# Swapping side chains on a minibinder for a Ferrovum methyltransferase

Our target was ribosomal RNA large subunit methyltransferase H, from unclassified Ferrovum.

Target sequence: MPNWVTLVQEEYLSRLPKDFSVELIEIKPEVRTSGRTTEQILENEAKRITQSLKKDHLTVVLDERGRSISTMQLASLIKDEEELGRSIDFIIGSADGLHHSIKQLANLTITLSPFTLPHGMVRAILCEQLYRSYTILQGHPYHRE

Starting binder: VEDAKYKVNIAAIDEDGGDYPYREYLRKNEDGTYSATAFVFDADMTEEEKERARERIRERLKQ

A model of the two together, with the target as the first chain:
Amino acid sequence: MPNWVTLVQEEYLSRLPKDFSVELIEIKPEVRTSGRTTEQILENEAKRITQSLKKDHLTVVLDERGRSISTMQLASLIKDEEELGRSIDFIIGSADGLHHSIKQLANLTITLSPFTLPHGMVRAILCEQLYRSYTILQGHPYHRE
Amino acid sequence: VEDAKYKVNIAAIDEDGGDYPYREYLRKNEDGTYSATAFVFDADMTEEEKERARERIRERLKQ
Repeated sequence: MPNWVTLVQEEYLSRLPKDFSVELIEIKPEVRTSGRTTEQILENEAKRITQSLKKDHLTVVLDERGRSISTMQLASLIKDEEELGRSIDFIIGSADGLHHSIKQLANLTITLSPFTLPHGMVRAILCEQLYRSYTILQGHPYHRE
Repeated sequence: VEDAKYKVNIAAIDEDGGDYPYREYLRKNEDGTYSATAFVFDADMTEEEKERARERIRERLKQ
């Protein structure tokens, strides 16, 4: 993971209050060697991802072709799931994407931007948006309007 | 068990294949105490190892 991504993660995740918990699971990519198809690689990565998920959590895939949501919609999603007593699992794949089985098991497939972005940037944006969502839910002046 | 109102997990593929160091992020509270706000785990860590890490931080931050 590039150092600038780690710095952004620290900046925003350290600003969260004690009642907003974030856990990030680093998943090692499958080796892209000769003799493996893209399908085989993605399927093996899907197995690793699935091991990190919980059946009773809301599963949200981040994919550039997903449904666009606004900052306010993301904040509402987080509030609604808290009211249901459910945690949220966000999934960020590689540049090759995610195996279709992960998209099929997901409750939502969304995008935070219409741009094609490297996955490190998607991770950084998600961390900032999680903090921003918290500030919206608490009326903190970080988010205006 | 945990006192957090909002609970979010992020499962992410690290294409760079770098190391996956365990780490915690701390916030300094207004009363001068610290709270753990986030954790980074390697996917190879067991649930028991993750819980032990959470417990270690809780113990270290105890007043």

Nothing here was measured in a lab: the structures were computed, and every effect was judged from the predicted interface.

## Tyr6 to Phe, Ala38 to Asp, Lys50 to Ala

Our first mutant, with these three binder swaps, was predicted to be severely harmful. No reliable complex emerged, so the starting design remained the incumbent. Ala38 had rested against target Leu13 and Val22, plausibly a poor place for a charge, but we could not single it out.

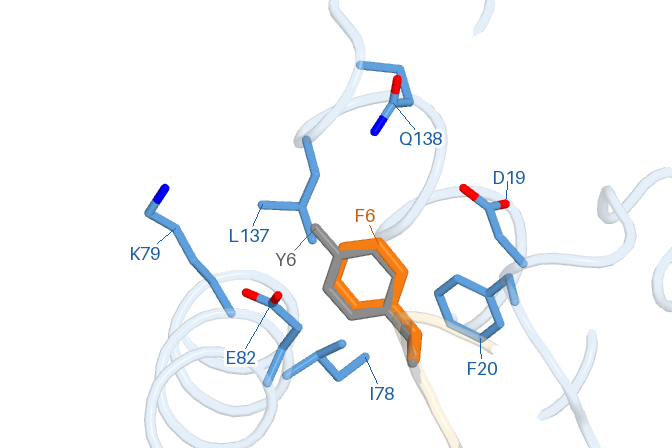
Tyr6 to Phe, with the old side chain gray, the new one orange, and target residues including Phe20, Ile78 and Glu82 blue. Each close-up shows one of several predicted models, with close polar atoms joined by dashes; the text counts only contacts that most of the models share.

## Arg27 to Met, Phe39 to Tyr

This pair was predicted to be neutral and was not kept. Met27 still touched target Pro17 but lost arginine's hydrogen bond to the Leu16 backbone. Binder Tyr39 preserved the backbone pairing with target Val22 and Leu24, suggesting that either ring could serve.

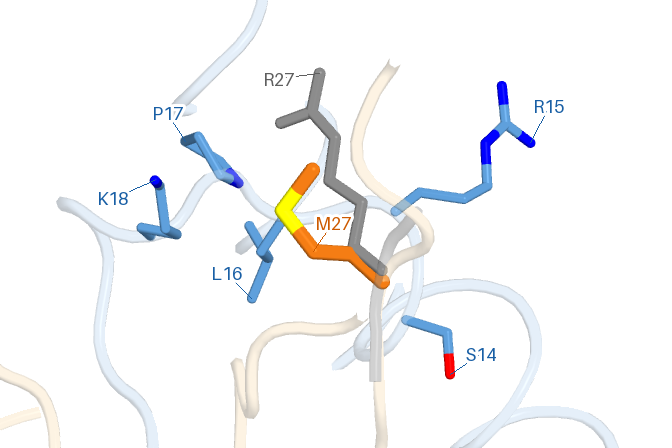
Arg27 to Met beside target Leu16 and Pro17.

## Ala12 to Asn, Tyr25 to Arg

With these swaps, predicted affinity fell steeply, and the binder could not be placed with confidence. Ala12 had paired with the backbone of target Ile25 and Ile27, while binder Tyr25 had covered target Glu10, Leu13 and Ser14. Either swap might have been responsible.

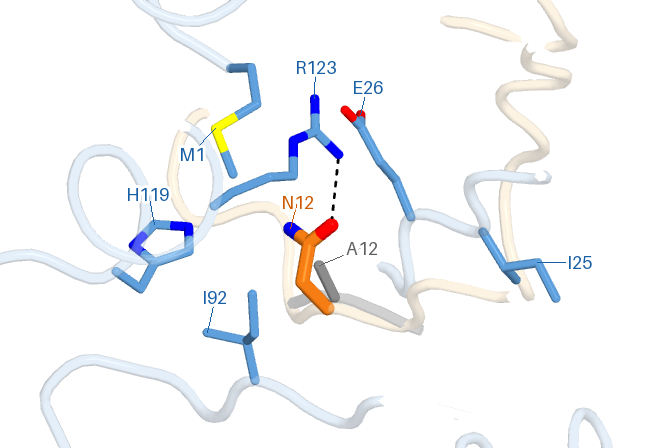
Ala12 to Asn near target Ile92, His119 and Arg123.

## Ala4 to Arg, Ala11 to Val

This mutant ranked better and became the incumbent. Val11 kept its backbone bonds to target Phe90 and Ile92 and added packing against Ile25, Ile27, Ile49 and Ser52. Filling that largely hydrophobic space probably helped, although binder position 4 also changed partners, from target Asp19 and Ser21 to Glu82.

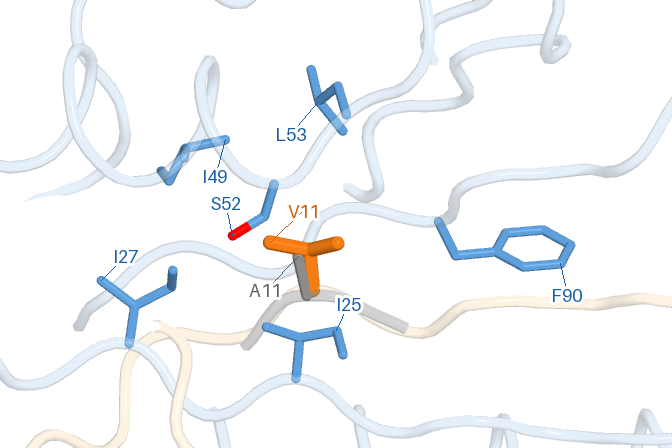
Ala11 to Val among target Ile25, Ile27, Ile49 and Ser52.

## Gly17 to Ala, Ser35 to Asp

Together these swaps were predicted to be beneficial, and both were carried forward. Where glycine had only grazed the target, Ala17 lay against its Glu26, Ile27 and Lys28. Binder Asp35 turned a marginal contact with target Lys18 into a salt bridge. Added packing, charge pairing or both could have explained the gain.

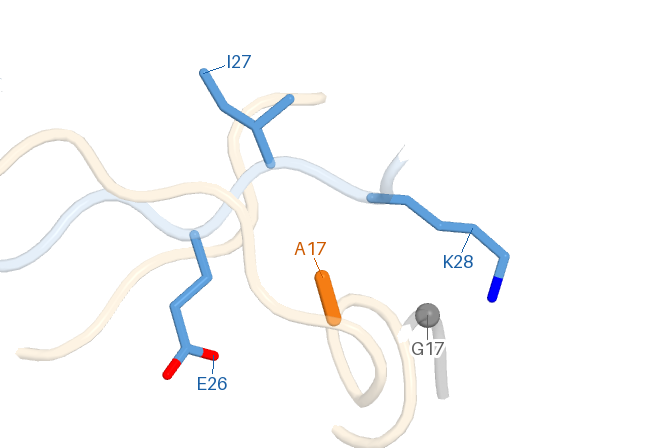
Gly17 to Ala beside target Glu26, Ile27 and Lys28, with the old binder overlaid on the new pose.

## Leu26 to Asn, Ala43 to Leu

Predicted affinity fell for this mutant, so the incumbent stayed. Asn26 gained a backbone hydrogen bond with target Ser14, and binder Leu43 reached target Ile25, Arg48, Gln51 and Ser52. Meanwhile binder Val11 lost target Ile25, so leucine may have competed for space that was already well used.

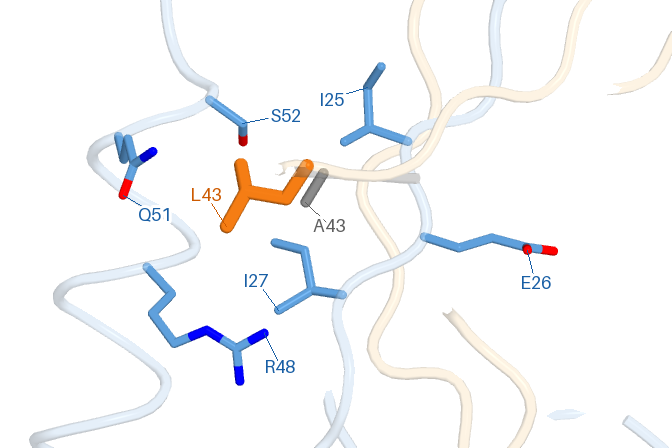
Ala43 to Leu near target Ile25, Arg48, Gln51 and Ser52.

## Glu15 to Ala, Ala43 to Ile

This combination was predicted to be harmful. Ala15 gave up a hydrogen bond to target His119 and made a backbone one with Lys28. Binder Ile43 reached target Ile25 and Ser52, and again binder Val11 lost Ile25. That repetition hinted at crowding, though neither swap at position 43 came alone.

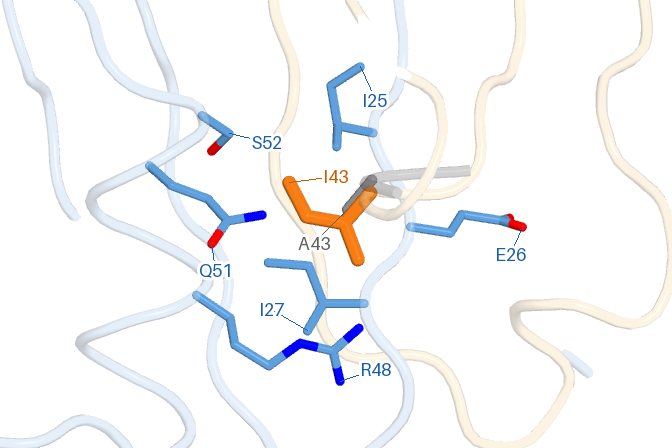
Ala43 to Ile beside target Ile25, Ile27 and Ser52.

## Asp14 to Ser, Lys50 to Arg

Here predicted affinity hardly moved, and the incumbent held. Ser14 replaced a like-charge encounter with target Glu26 by a hydrogen bond, but gave up the salt bridge to Arg123 and contact with Met1. Binder Arg50 settled against target Ile25. The gains and losses may have cancelled.

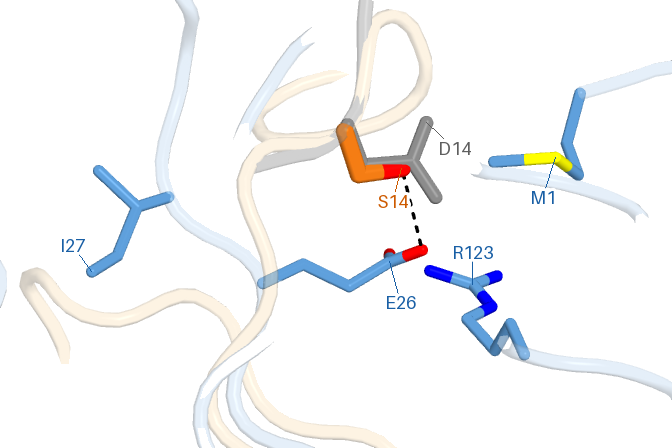
Asp14 to Ser near target Met1, Glu26 and Arg123.

## Arg4 to Ala, Ala12 to Ile, Asp14 to Ser

Predicted affinity rose with this trio, giving us a new incumbent. Ile12 retained its backbone pairing and added contacts with target Glu26, Ile92, His119 and Arg123. Binder Ser14 hydrogen-bonded to that arginine, and the restored Ala4 rested on target Asp19 and Ser21. Isoleucine filling vacant space was an attractive explanation, but no mutant isolated it.

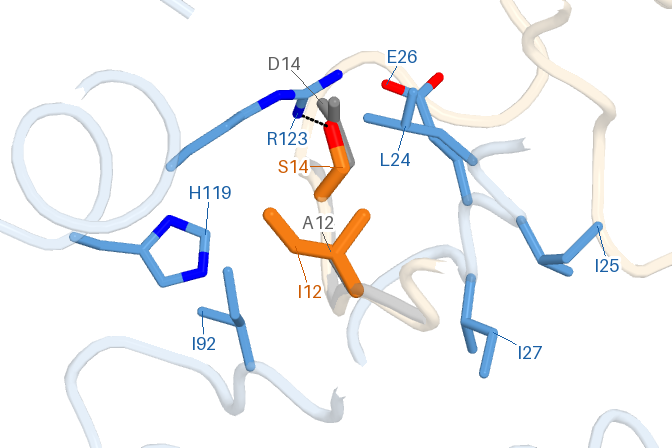
Ala12 to Ile and Asp14 to Ser among target Glu26, Ile92, His119 and Arg123.

## Ser14 to Asp, Arg23 to Ile

These binder swaps ranked worse than the incumbent. Asp14 recovered its salt bridge with target Arg123 but again put a negative charge beside Glu26, which perhaps offset the benefit. Binder position 23 lost only a faint contact with target Thr6, though that swap could also have mattered.

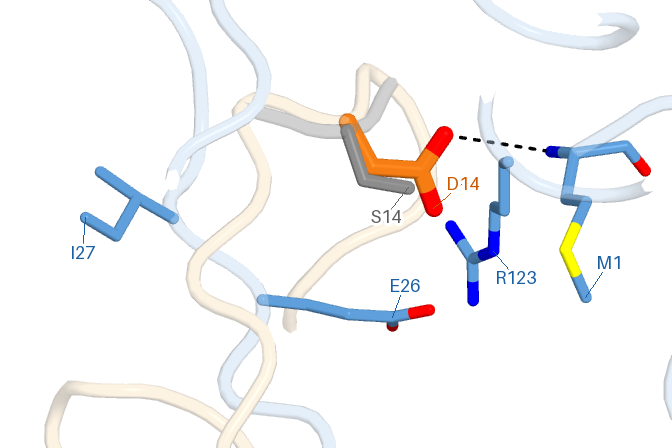
Binder Ser14 to Asp beside target Glu26 and Arg123.

## Ile12 to Asp, Arg54 to Tyr

The prediction for this pair was deleterious. Asp12 made a hydrogen bond to target His119 and a salt bridge to Arg123, yet neighbouring binder Ile13 lost its backbone bond to target Ile92. Binder Tyr54 offered target Glu23 a hydrogen bond in place of a salt bridge. The new polar contacts apparently did not repay those losses.

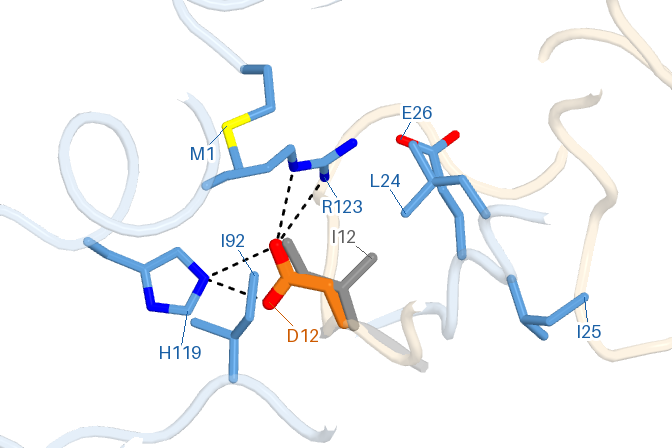
Ile12 to Asp near target Ile92, His119 and Arg123.

## Tyr6 to Phe, Lys7 to Phe, Phe41 to Ala

This mutant ranked far worse, with no trustworthy complex to inspect. Ala41 lacked the ring that had covered target Glu23 and Ile25, while binder positions 6 and 7 had supplied backbone bonds to target Asp19, Ser21 and Ile88. Tyr6 to Phe had now accompanied two collapses, which made it suspect without proving it responsible.

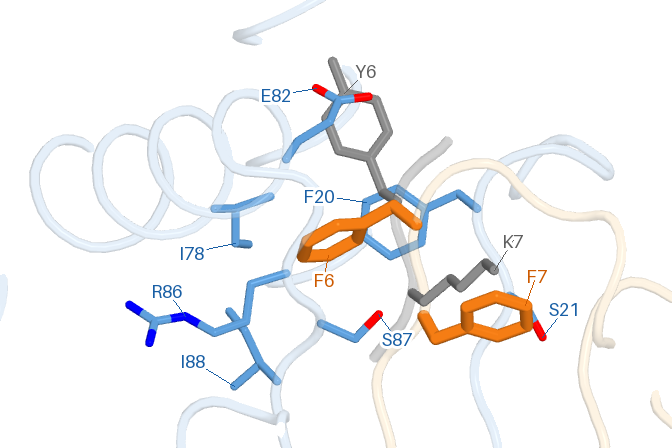
Tyr6 to Phe and Lys7 to Phe near target Phe20, Glu82 and Ile88.

## Ala38 to Leu, Glu47 to Asp

These swaps were predicted to be strongly deleterious. Asp47 preserved the salt bridge to target Lys54. Binder Leu38 added contacts with target Gln9 and Glu23, but the binder's Val11 lost target Ile49 and Ser52, and its Ile12 lost target His119. The extra bulk may have nudged the binder out of position.

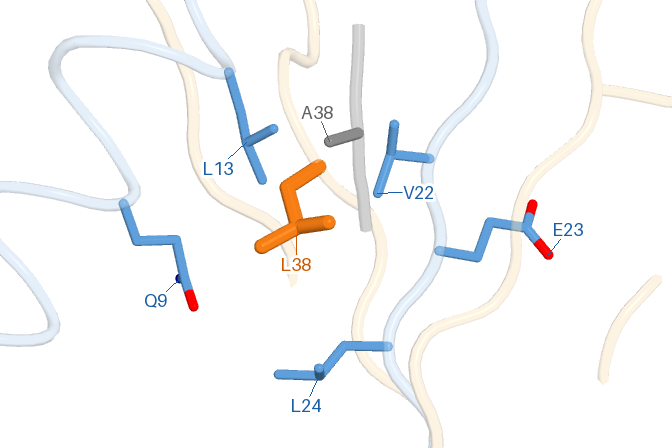
Ala38 to Leu beside target Gln9, Leu13 and Val22.

## Ala4 to Ser, Ile10 to Trp, Ala17 to Val

Predicted affinity fell sharply for this mutant. Trp10 reached target Phe90, Arg123 and Cys127 but left Val22, and may have been too large for the site. Binder Val17 lost target Glu26 and Ile27, keeping only Lys28, while binder Ser4 added a hydrogen bond to the target's Lys18 backbone.

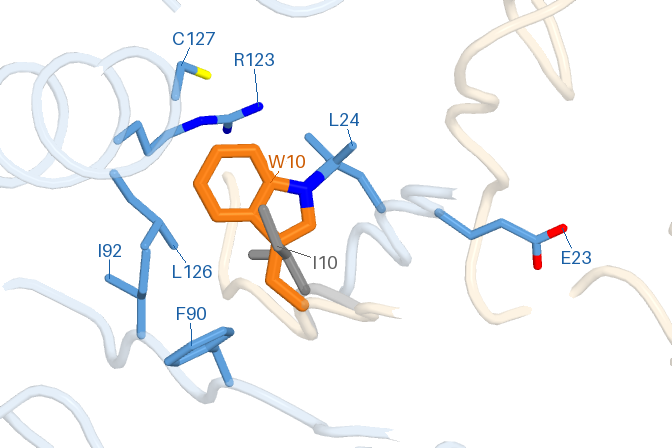
Ile10 to Trp among target Leu24, Phe90, Leu126 and Cys127.

## Ala17 to Ser, Leu26 to Tyr, Ala43 to Glu

This set was predicted to be very harmful. Glu43 formed a salt bridge with target Arg48, but binder Ser17 lost most of alanine's packing, and Tyr26 scarcely met the target. Binder Arg23 also paired with target Glu26 while approaching the like-charged Arg123. These mixed changes did not readily explain so large a drop.

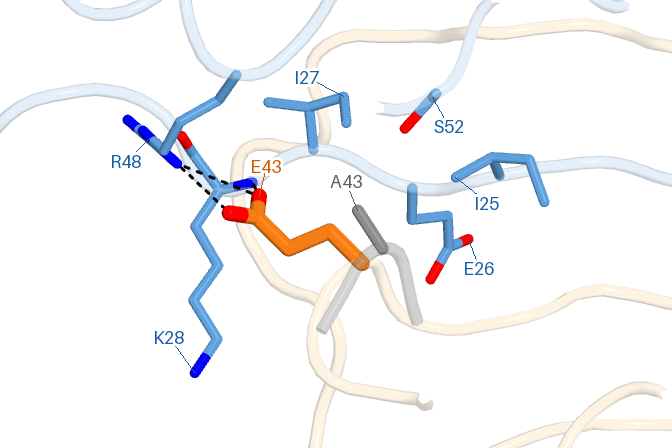
Ala43 to Glu near target Ile27, Lys28 and Arg48.

## Ser14 to Asn, Leu26 to Met

With these binder swaps the design ranked worse, and the incumbent stood. Asn14 hydrogen-bonded to target Glu26 instead of Arg123, and binder Met26 made a backbone bond with the target's own Ser14. Binder Ile12 and Ile13 both lost target His119, and Ile13 lost its pairing with target Ile92, suggesting that the strand's end had been disturbed.

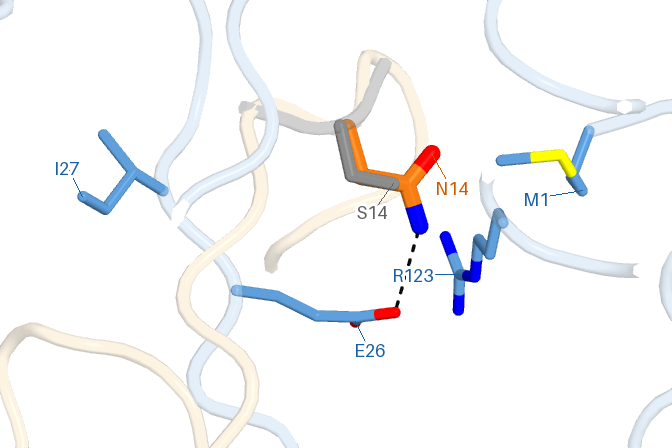
Binder Ser14 to Asn beside target Glu26 and Arg123.

## What the predictions favored

The best design came from the ninth mutant and ranked far better than the start. Its net swaps were Ala11 to Val, Ala12 to Ile, Asp14 to Ser, Gly17 to Ala and Ser35 to Asp.

Final binder: VEDAKYKVNIVIISEDAGDYPYREYLRKNEDGTYDATAFVFDADMTEEEKERARERIRERLKQ

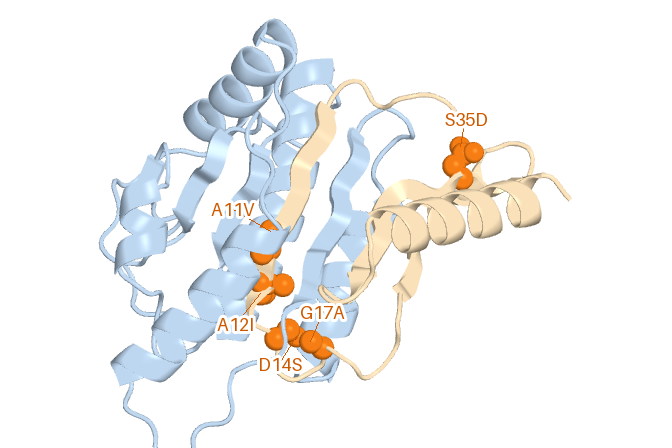
The whole final complex, with the target pale blue, the binder pale orange, and side chains that differ from the start as orange spheres.

So what did this target want? The predictions favored a binder that paired backbones with it: binder residues 5 to 14 ran along target stretches 19 to 27 and 88 to 92, and binder Phe39, Phe41 and Ala43 bonded to target Val22, Leu24 and Glu26.

On that framework, they favored medium, branched hydrophobic side chains at binder positions 10 to 13, a small, uncharged serine at 14 near the target's opposing Glu26 and Arg123 charges, and alanine at 17. The best binder retained its aromatic Tyr6, Tyr25 and Phe41, along with salt bridges from Glu47 and Arg54 to target Lys54 and Glu23. Its Asp35 still touched target Lys18, though without the earlier salt bridge.

The predictions argued against bulk or negative charge at binder positions 38 and 43, tryptophan at 10, and Asn or Asp at 12. Because the swaps came in groups, each preference remained an inference. Most broadly, the predictions disfavored new contacts that came at the expense of the packing and backbone pairing of binder residues 11 to 13.